# Reshaping a nanobody's interface with HPr

The target is the phosphocarrier protein HPr from Burkholderiaceae.

HPr sequence: MAQALIEIGPKWGRYDTARAGEALAGAAGRFQSDIVVVANGRHANAKDAMSVVALRAKCGTRMQILSSGPDEDDALDSLASLLTQR

Starting nanobody, numbered sequentially along the chain: QVQLVETGGGLVQAGGSLRLSCAASGNISSLFVIGWYRQAPGKQRELVAAIISNGNAVYADSVQGRFTISRDNAKNAVYLQMNSLTPEDTAVYFCNAEPKGSRGYSSGSDYWGQGTQVTVSS

Backbone model:
Amino acid sequence: MAQALIEIGPKWGRYDTARAGEALAGAAGRFQSDIVVVANGRHANAKDAMSVVALRAKCGTRMQILSSGPDEDDALDSLASLLTQR
Amino acid sequence: QVQLVETGGGLVQAGGSLRLSCAASGNISSLFVIGWYRQAPGKQRELVAAIISNGNAVYADSVQGRFTISRDNAKNAVYLQMNSLTPEDTAVYFCNAEPKGSRGYSSGSDYWGQGTQVTVSS
């Protein structure tokens, strides 16, 4: 099942909001799978930097990651690792 | 082009159940994610549940274990089964759908229904 709940780590808080959104979208865009992230009562396509920014997620935010596709497990692992970095 | 119509709202006693339906005009399989949001008076609209193409679903903490989202592509419909309702669930419920673009990218604007009122009396 390609789904995880994570807590965003402190490295995320070191980016300004636009850079954080672009970093996530860039990492997500490497995968063929559909990827949804959910935080703060909103969902976003992880490959859309502006949608990710609109989540207003920050260090300590609980985020759900859902992945569906041929590389769904790799996508999930990669994004979870990125988002939890210290 | 997709249009969404919500049905199934109404007045229900606390502890009761309702089933909301979201009927989509157009091809529901062309939609990346379909979700239910709700907005109570004086509050911001918040995600209640969402379902993606492989059937994986996510729920708000406040509804986990009580609500179930499902999709039926053959009927062009998405459902929200709401059990063990409390007055805190009182809100207008909106169906939301995001169109699927190529390689998992977004292809445009979200679609929203007009909403259906759910009122849970104590």

All structures and binding outcomes here are computed, not measured.

## 1. Val33→Ala + Tyr105→Ser

The binder's Val33, in CDR1, rests against HPr's His43, and its Tyr105, in CDR3, against HPr's Lys47. With both replacements, the binder is predicted to attach less firmly.

Ala33 only grazes His43, Ser105 finds no lasting partner, and the binder shifts. Lost packing is the likely cost, though neither replacement can be singled out.

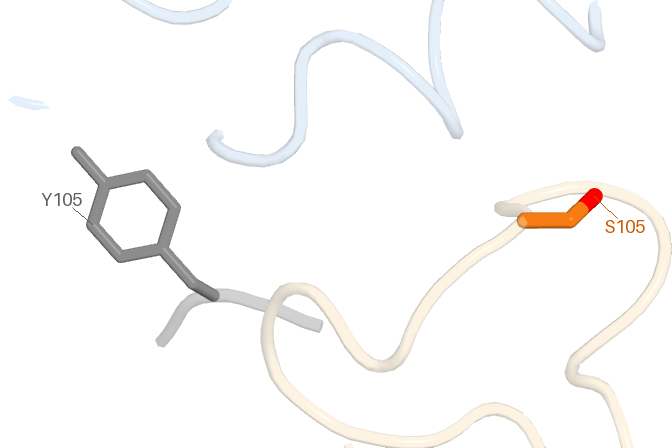
Tyr105→Ser, with the old binder overlaid on the new pose, the old side chain gray and the new orange; target residues, blue elsewhere, are too distant to draw. Here and below, any dashes link polar atoms that lie close in one sampled model; some don't hold up in repeat predictions, and the text doesn't count them.

## 2. Ile52→Leu

Ile52, in CDR2, lies on HPr's strand residues Val36 and Leu66. Against the starting design, this mutant wins on predicted affinity and becomes the working design.

Leu52 keeps both partners and adds HPr's Ser68, while the binder's Asn56 gains contacts with HPr's Gln3, Leu66 and Ser67. Moving the side-chain branch outward may help the loop settle onto the strands.

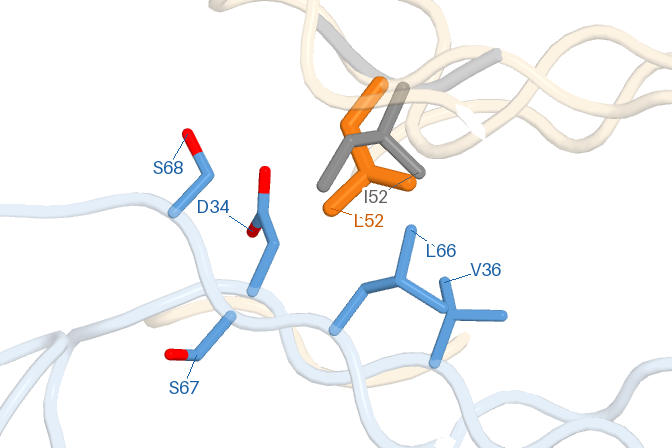
Ile52→Leu beside HPr's Val36, Leu66 and Ser68.

## 3. Gly55→Lys + Gly104→Lys

Gly55, in CDR2, brushes HPr's Met1, and the backbone of Gly104, in CDR3, hydrogen-bonds to HPr's Asn45. The computed effect is strongly unfavorable for binding.

Neither lysine holds a steady contact. The Asn45 bond disappears, and the binder's Tyr105 leaves HPr's Lys47. CDR3 may need glycine's flexibility, although this pair cannot establish that.

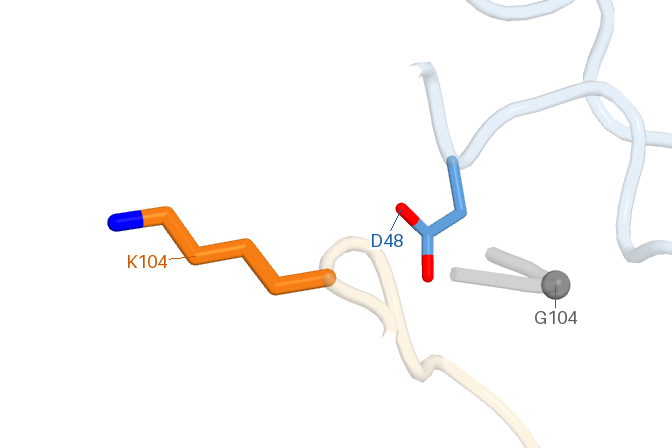
Gly104→Lys near HPr's Asp48, with the old binder overlaid on the new pose.

## 4. Phe32→Leu + Tyr59→Gly

Phe32, in CDR1, covers HPr's Asp34, Ile35, Val36 and Asn45, while Tyr59, in CDR2, has no stable target contact. Carrying both replacements, the binder is expected to hold more firmly, so both enter the working design.

Leu32 retains all those partners except Ile35, and Gly59 stays unengaged. The binder's Glu98 and Ser106 gain hydrogen bonds to HPr's His43 and Asn45, respectively. A smaller residue 32 may make room for CDR3, but the credit cannot be divided.

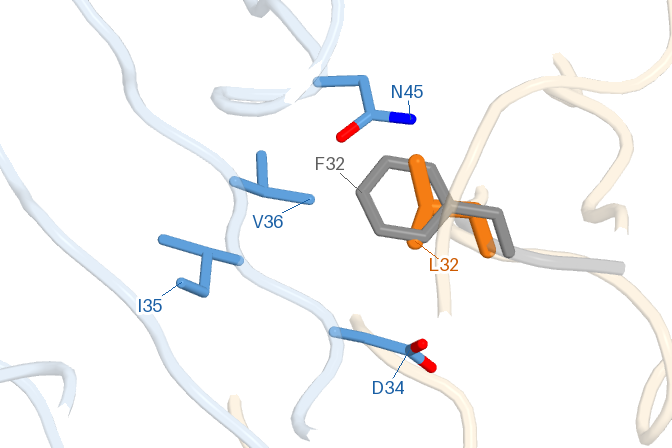
Phe32→Leu beside HPr's Asp34, Ile35, Val36 and Asn45.

## 5. Val58→Met + Lys100→Arg

Val58, in CDR2, touches HPr's Gln64 and Leu66, and Lys100, in CDR3, forms a salt bridge with HPr's Asp34. The mutant beats the working design on modelled affinity and takes its place.

Met58 spans HPr's Val38 and Leu66, and Arg100 preserves the bridge. Methionine's reach plausibly suits this hydrophobic patch, as arginine suits a carboxylate; either could explain the gain.

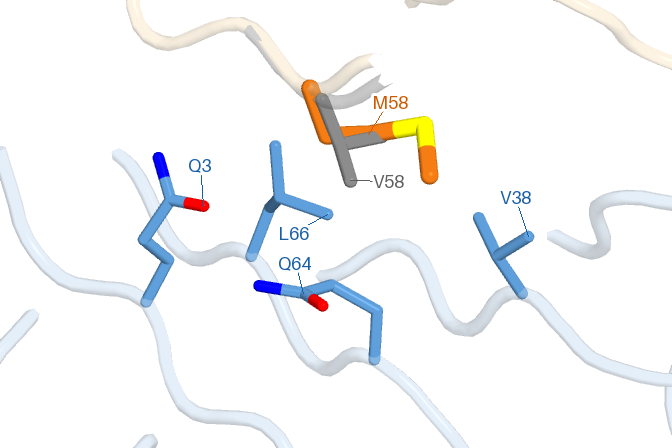
Val58→Met among HPr's Gln3, Val38, Gln64 and Leu66.

## 6. Leu52→Val + Asn96→Lys

The binder's Leu52 now contacts HPr's Val36, Leu66, Ser67 and Ser68, while Asn96, in CDR3, scarcely reaches HPr's His43. The predicted effect on binding is highly unfavorable.

Lys96 leans on His43, but Val52 loses both serines. Valine is probably too short, and the added charge may carry its own cost.

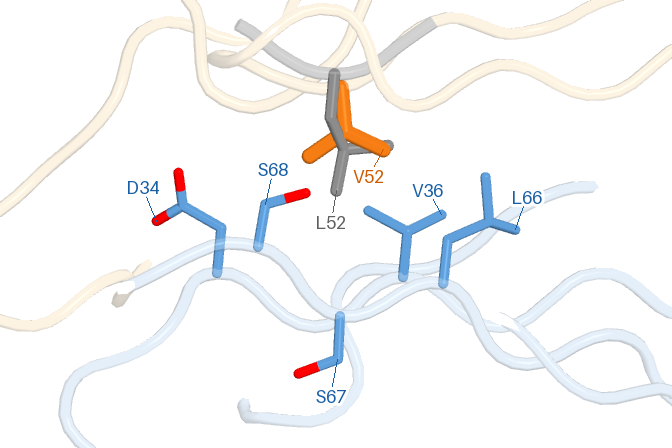
Leu52→Val beside HPr's Val36, Leu66, Ser67 and Ser68.

## 7. Leu32→Ile + Glu98→Ala

The binder's Leu32 touches HPr's Asp34, and Glu98, in CDR3, lies against HPr's Asn45 and hydrogen-bonds to it. So altered, the binder is predicted to attach far less firmly.

Ile32 touches Asp34 and Asn45, but Ala98 disengages, and the binder's Arg103 and Gly104 lose their hydrogen bonds to HPr. Glu98 may help position CDR3, though it is not tested alone.

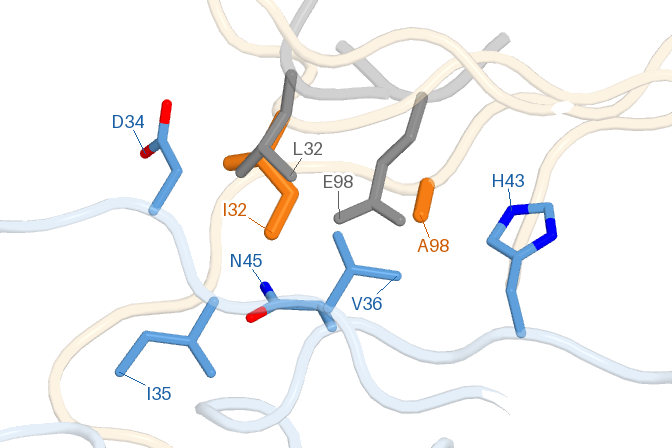
Leu32→Ile + Glu98→Ala near HPr's Asp34, His43 and Asn45.

## 8. Val33→Ala + Gly104→Arg

The binder's Val33 sits on HPr's Val36 and His43, and its Gly104 bonds to HPr's Asn45. Against the working design, this mutant loses heavily on computed affinity.

Ala33 hardly reaches Val36. Arg104 trades the backbone bond for glancing contacts, including HPr's Glu22 and Asp48. Nearby opposite charges apparently cannot repay the combined losses.

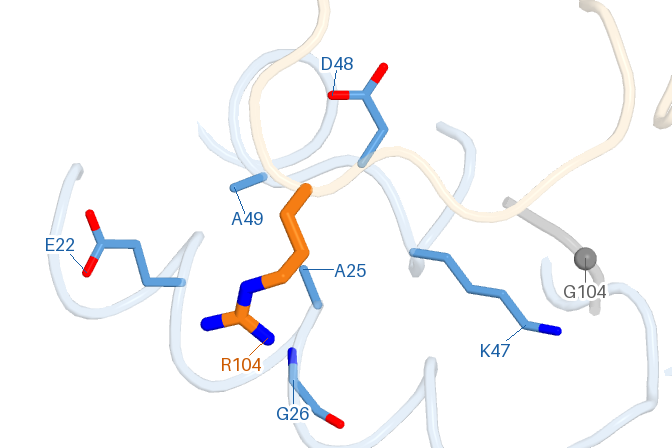
Gly104→Arg near HPr's Glu22, Lys47 and Asp48, with the old binder overlaid on the new pose.

## 9. Arg100→Tyr

The binder's Arg100 pairs with the negative charge of HPr's Asp34. The modelled effect is unfavorable for binding.

The binder adopts a different pose, with Tyr100 against HPr's Met50, Ser51 and Ala54. Neutral tyrosine cannot form the salt bridge, which probably helps orient the binder.

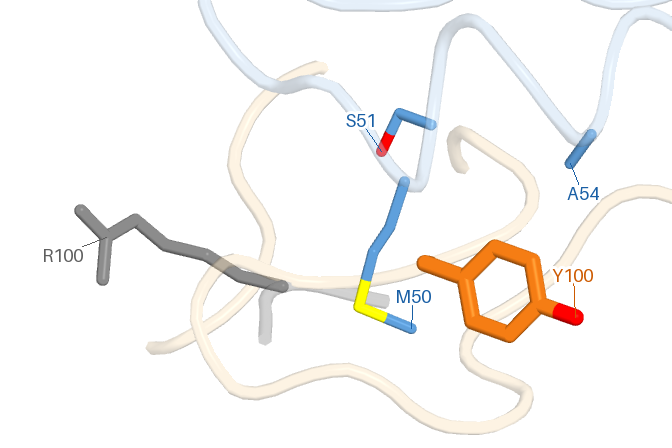
Arg100→Tyr beside HPr's Met50, Ser51 and Ala54, with the old binder overlaid on the new pose.

## 10. Gly104→Lys

The binder's Gly104, backbone partner of HPr's Asn45, now changes alone. With lysine here, the binder is expected to hold much less firmly.

The bond is lost, the pose shifts, and Lys104 merely skims HPr's Asp48 and Met50. This replacement is harmful even without Gly55→Lys, perhaps because the loop has no room for a side chain.

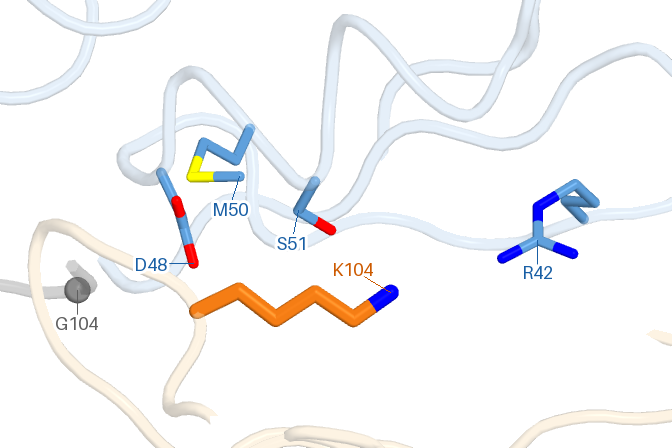
Gly104→Lys near HPr's Asp48 and Met50, with the old binder overlaid on the new pose.

## 11. Leu32→Gly + Asn56→Gly

The binder's Leu32 meets HPr's Asp34. Asn56, in CDR2, rests on HPr's Met1 and Leu66 and hydrogen-bonds to Gln3 and the backbones of Ala2 and Ser67. The mutant falls far behind the working design on predicted affinity.

Gly32 loses contact, and Gly56 only brushes Met1. Removing asparagine's polar network is a likely cause, possibly compounded by looser loops.

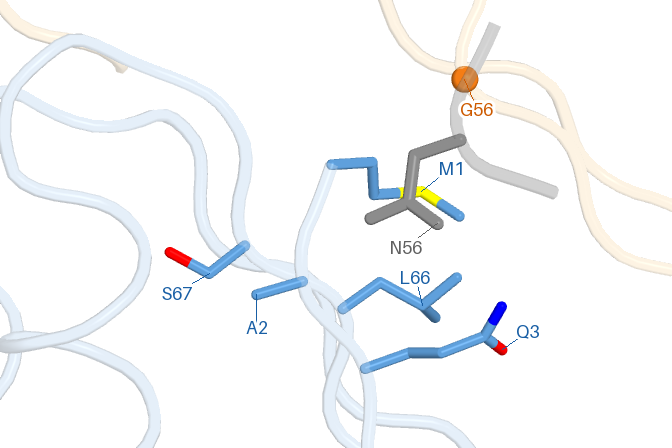
Asn56→Gly beside HPr's Met1, Ala2, Gln3, Leu66 and Ser67.

## 12. Gly104→Thr

A small, uncharged residue replaces the binder's glycine that bonds to HPr's Asn45. The computed effect on binding is unfavorable.

Thr104 makes no lasting contact, and the binder sits differently. Threonine, lysine and arginine all lose the backbone bond, suggesting a problem of geometry more than charge.

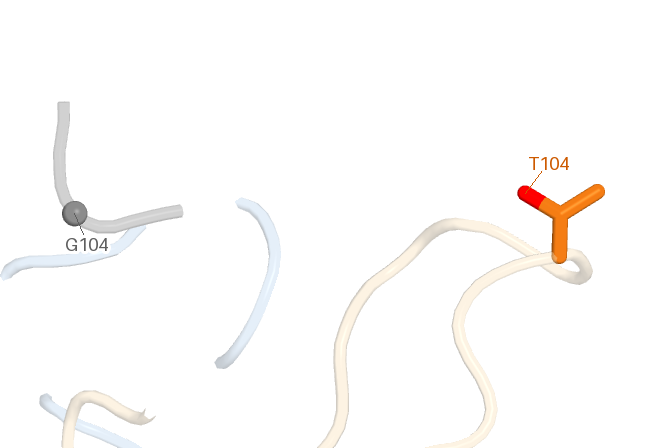
Gly104→Thr, with the old binder overlaid on the new pose and no target residue near enough to draw.

## 13. Val33→Leu + Tyr105→Ala

The binder's Val33 contacts HPr's Val36 and His43, and its Tyr105 lies against HPr's Lys47. Carrying this pair, the binder is predicted to grip less firmly.

Leu33 keeps valine's partners, whereas Ala105 loses Lys47, and the binder's Leu52 slips off HPr's Ser67 and Ser68. The missing ring, extra bulk at position 33, or both may be responsible.

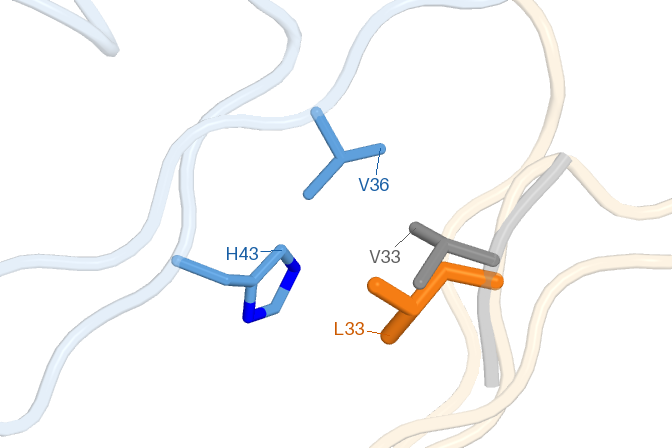
Val33→Leu beside HPr's Val36 and His43.

## 14. Asn56→Gly

The binder's Asn56, which links HPr's N-terminus with Leu66 and Ser67, now changes alone. Against the working design, the mutant loses by a wide margin on modelled affinity.

Gly56 lacks asparagine's hydrogen bonds, and the binder's Leu52 and Asn54 lose their packing against HPr's Ser68. Asn56 therefore appears to secure the surrounding loop.

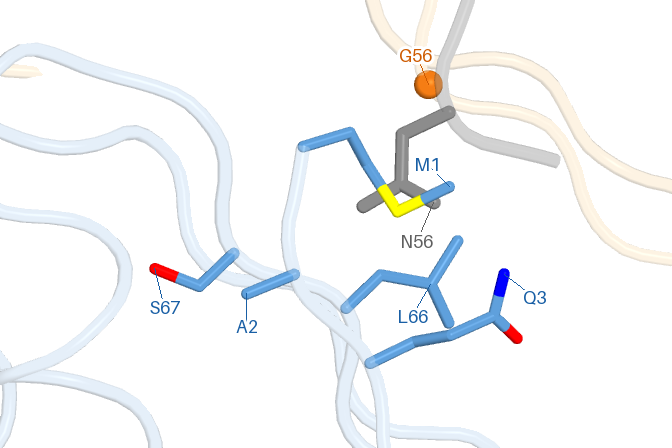
Asn56→Gly among HPr's Met1, Ala2, Gln3, Leu66 and Ser67.

## 15. Val33→Arg

The binder's compact Val33 nestles against HPr's Val36 and His43. The predicted effect is severely unfavorable for binding.

No reliable arrangement of the complex emerges, so contacts cannot explain the result. A long, charged side chain may simply not fit.

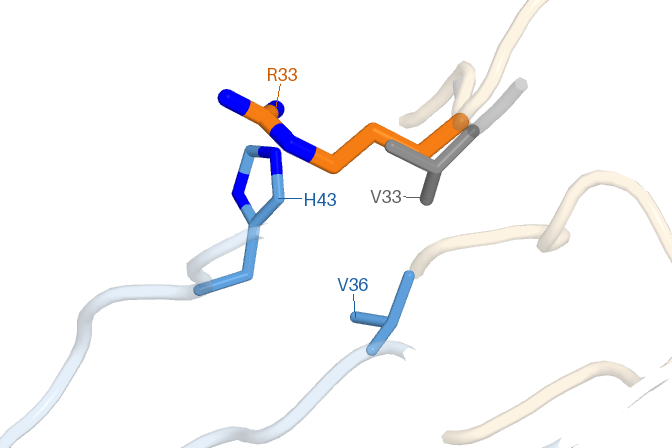
Val33→Arg near HPr's Val36 and His43, with the mutant overlaid on the earlier design's pose.

## 16. Ser53→Thr

Ser53, in CDR2, only grazes HPr's Asp34. With threonine, the binder is expected to attach about as firmly, and the working design keeps serine.

Thr53 is just as marginal a contact, so its extra methyl group probably has little to gain or disturb.

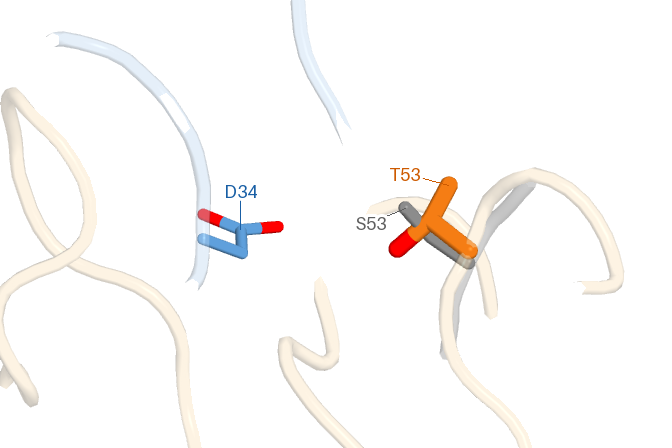
Ser53→Thr near HPr's Asp34.

## 17. Leu52→Tyr + Tyr105→Asn

The binder's Leu52 fits against HPr's Val36 and Leu66 through Ser68, and its Tyr105 against HPr's Lys47. This mutant trails the working design badly on computed affinity.

Its placement is too uncertain to read contacts from. Crowding at position 52 and lost packing at 105 are both plausible causes.

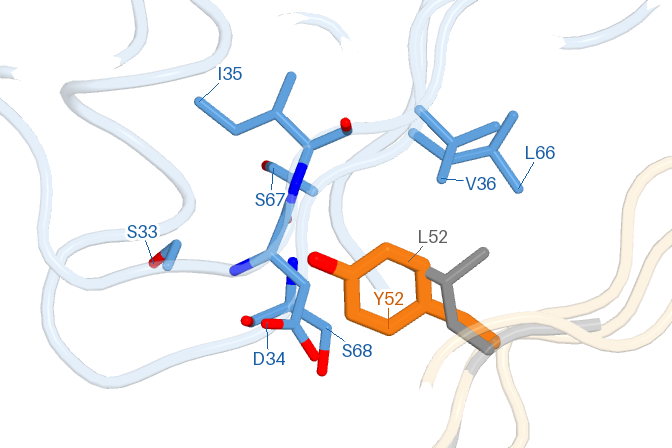
Leu52→Tyr near HPr's Val36, Leu66 and Ser68, with the mutant overlaid on the earlier design's pose.

## What HPr wants from a binder

The best design is mutant 5, carrying Phe32→Leu + Ile52→Leu + Val58→Met + Tyr59→Gly + Lys100→Arg. Its interface is confidently modelled, and it is predicted to bind far better than the start.

Final sequence: QVQLVETGGGLVQAGGSLRLSCAASGNISSLLVIGWYRQAPGKQRELVAAILSNGNAMGADSVQGRFTISRDNAKNAVYLQMNSLTPEDTAVYFCNAEPRGSRGYSSGSDYWGQGTQVTVSS

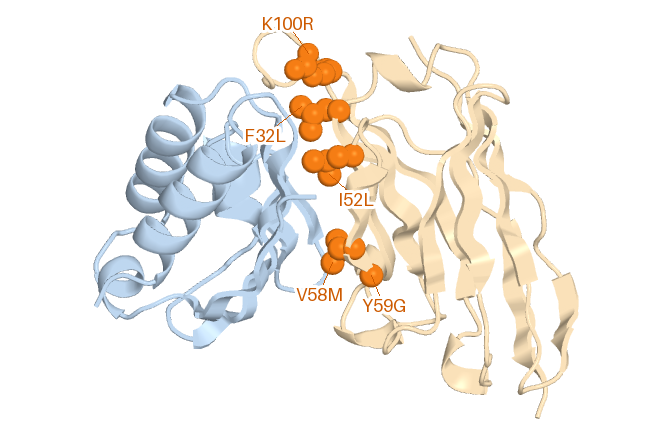
The final complex, with HPr pale blue, the binder pale orange and side chains that differ from the start as orange spheres.

The predictions favor well-sized aliphatic side chains over HPr's strands, around Val36, Val38, His43 and Leu66. Leucine at binder position 52 is the clearest case, while support for Leu32, Val33 and Met58 comes mostly from paired replacements. The framework's Tyr37 and Leu47 also engage HPr's Gly41 to His43 stretch, but remain untested.

Around this packing, the predictions favor specific polar partners on the binder: Asn56 for HPr's N-terminus and Ser67, a positive charge at 100 for HPr's Asp34, and Gly104, probably with Glu98, for HPr's Asn45. The binder's Tyr105 seems worth keeping against HPr's Lys47, though it never changes alone.

They disfavor adding a side chain at binder position 104, stripping the one at 56, exchanging the charge at 100 for tyrosine, or placing arginine at 33. Paired replacements also caution against making residue 52 shorter or much bulkier.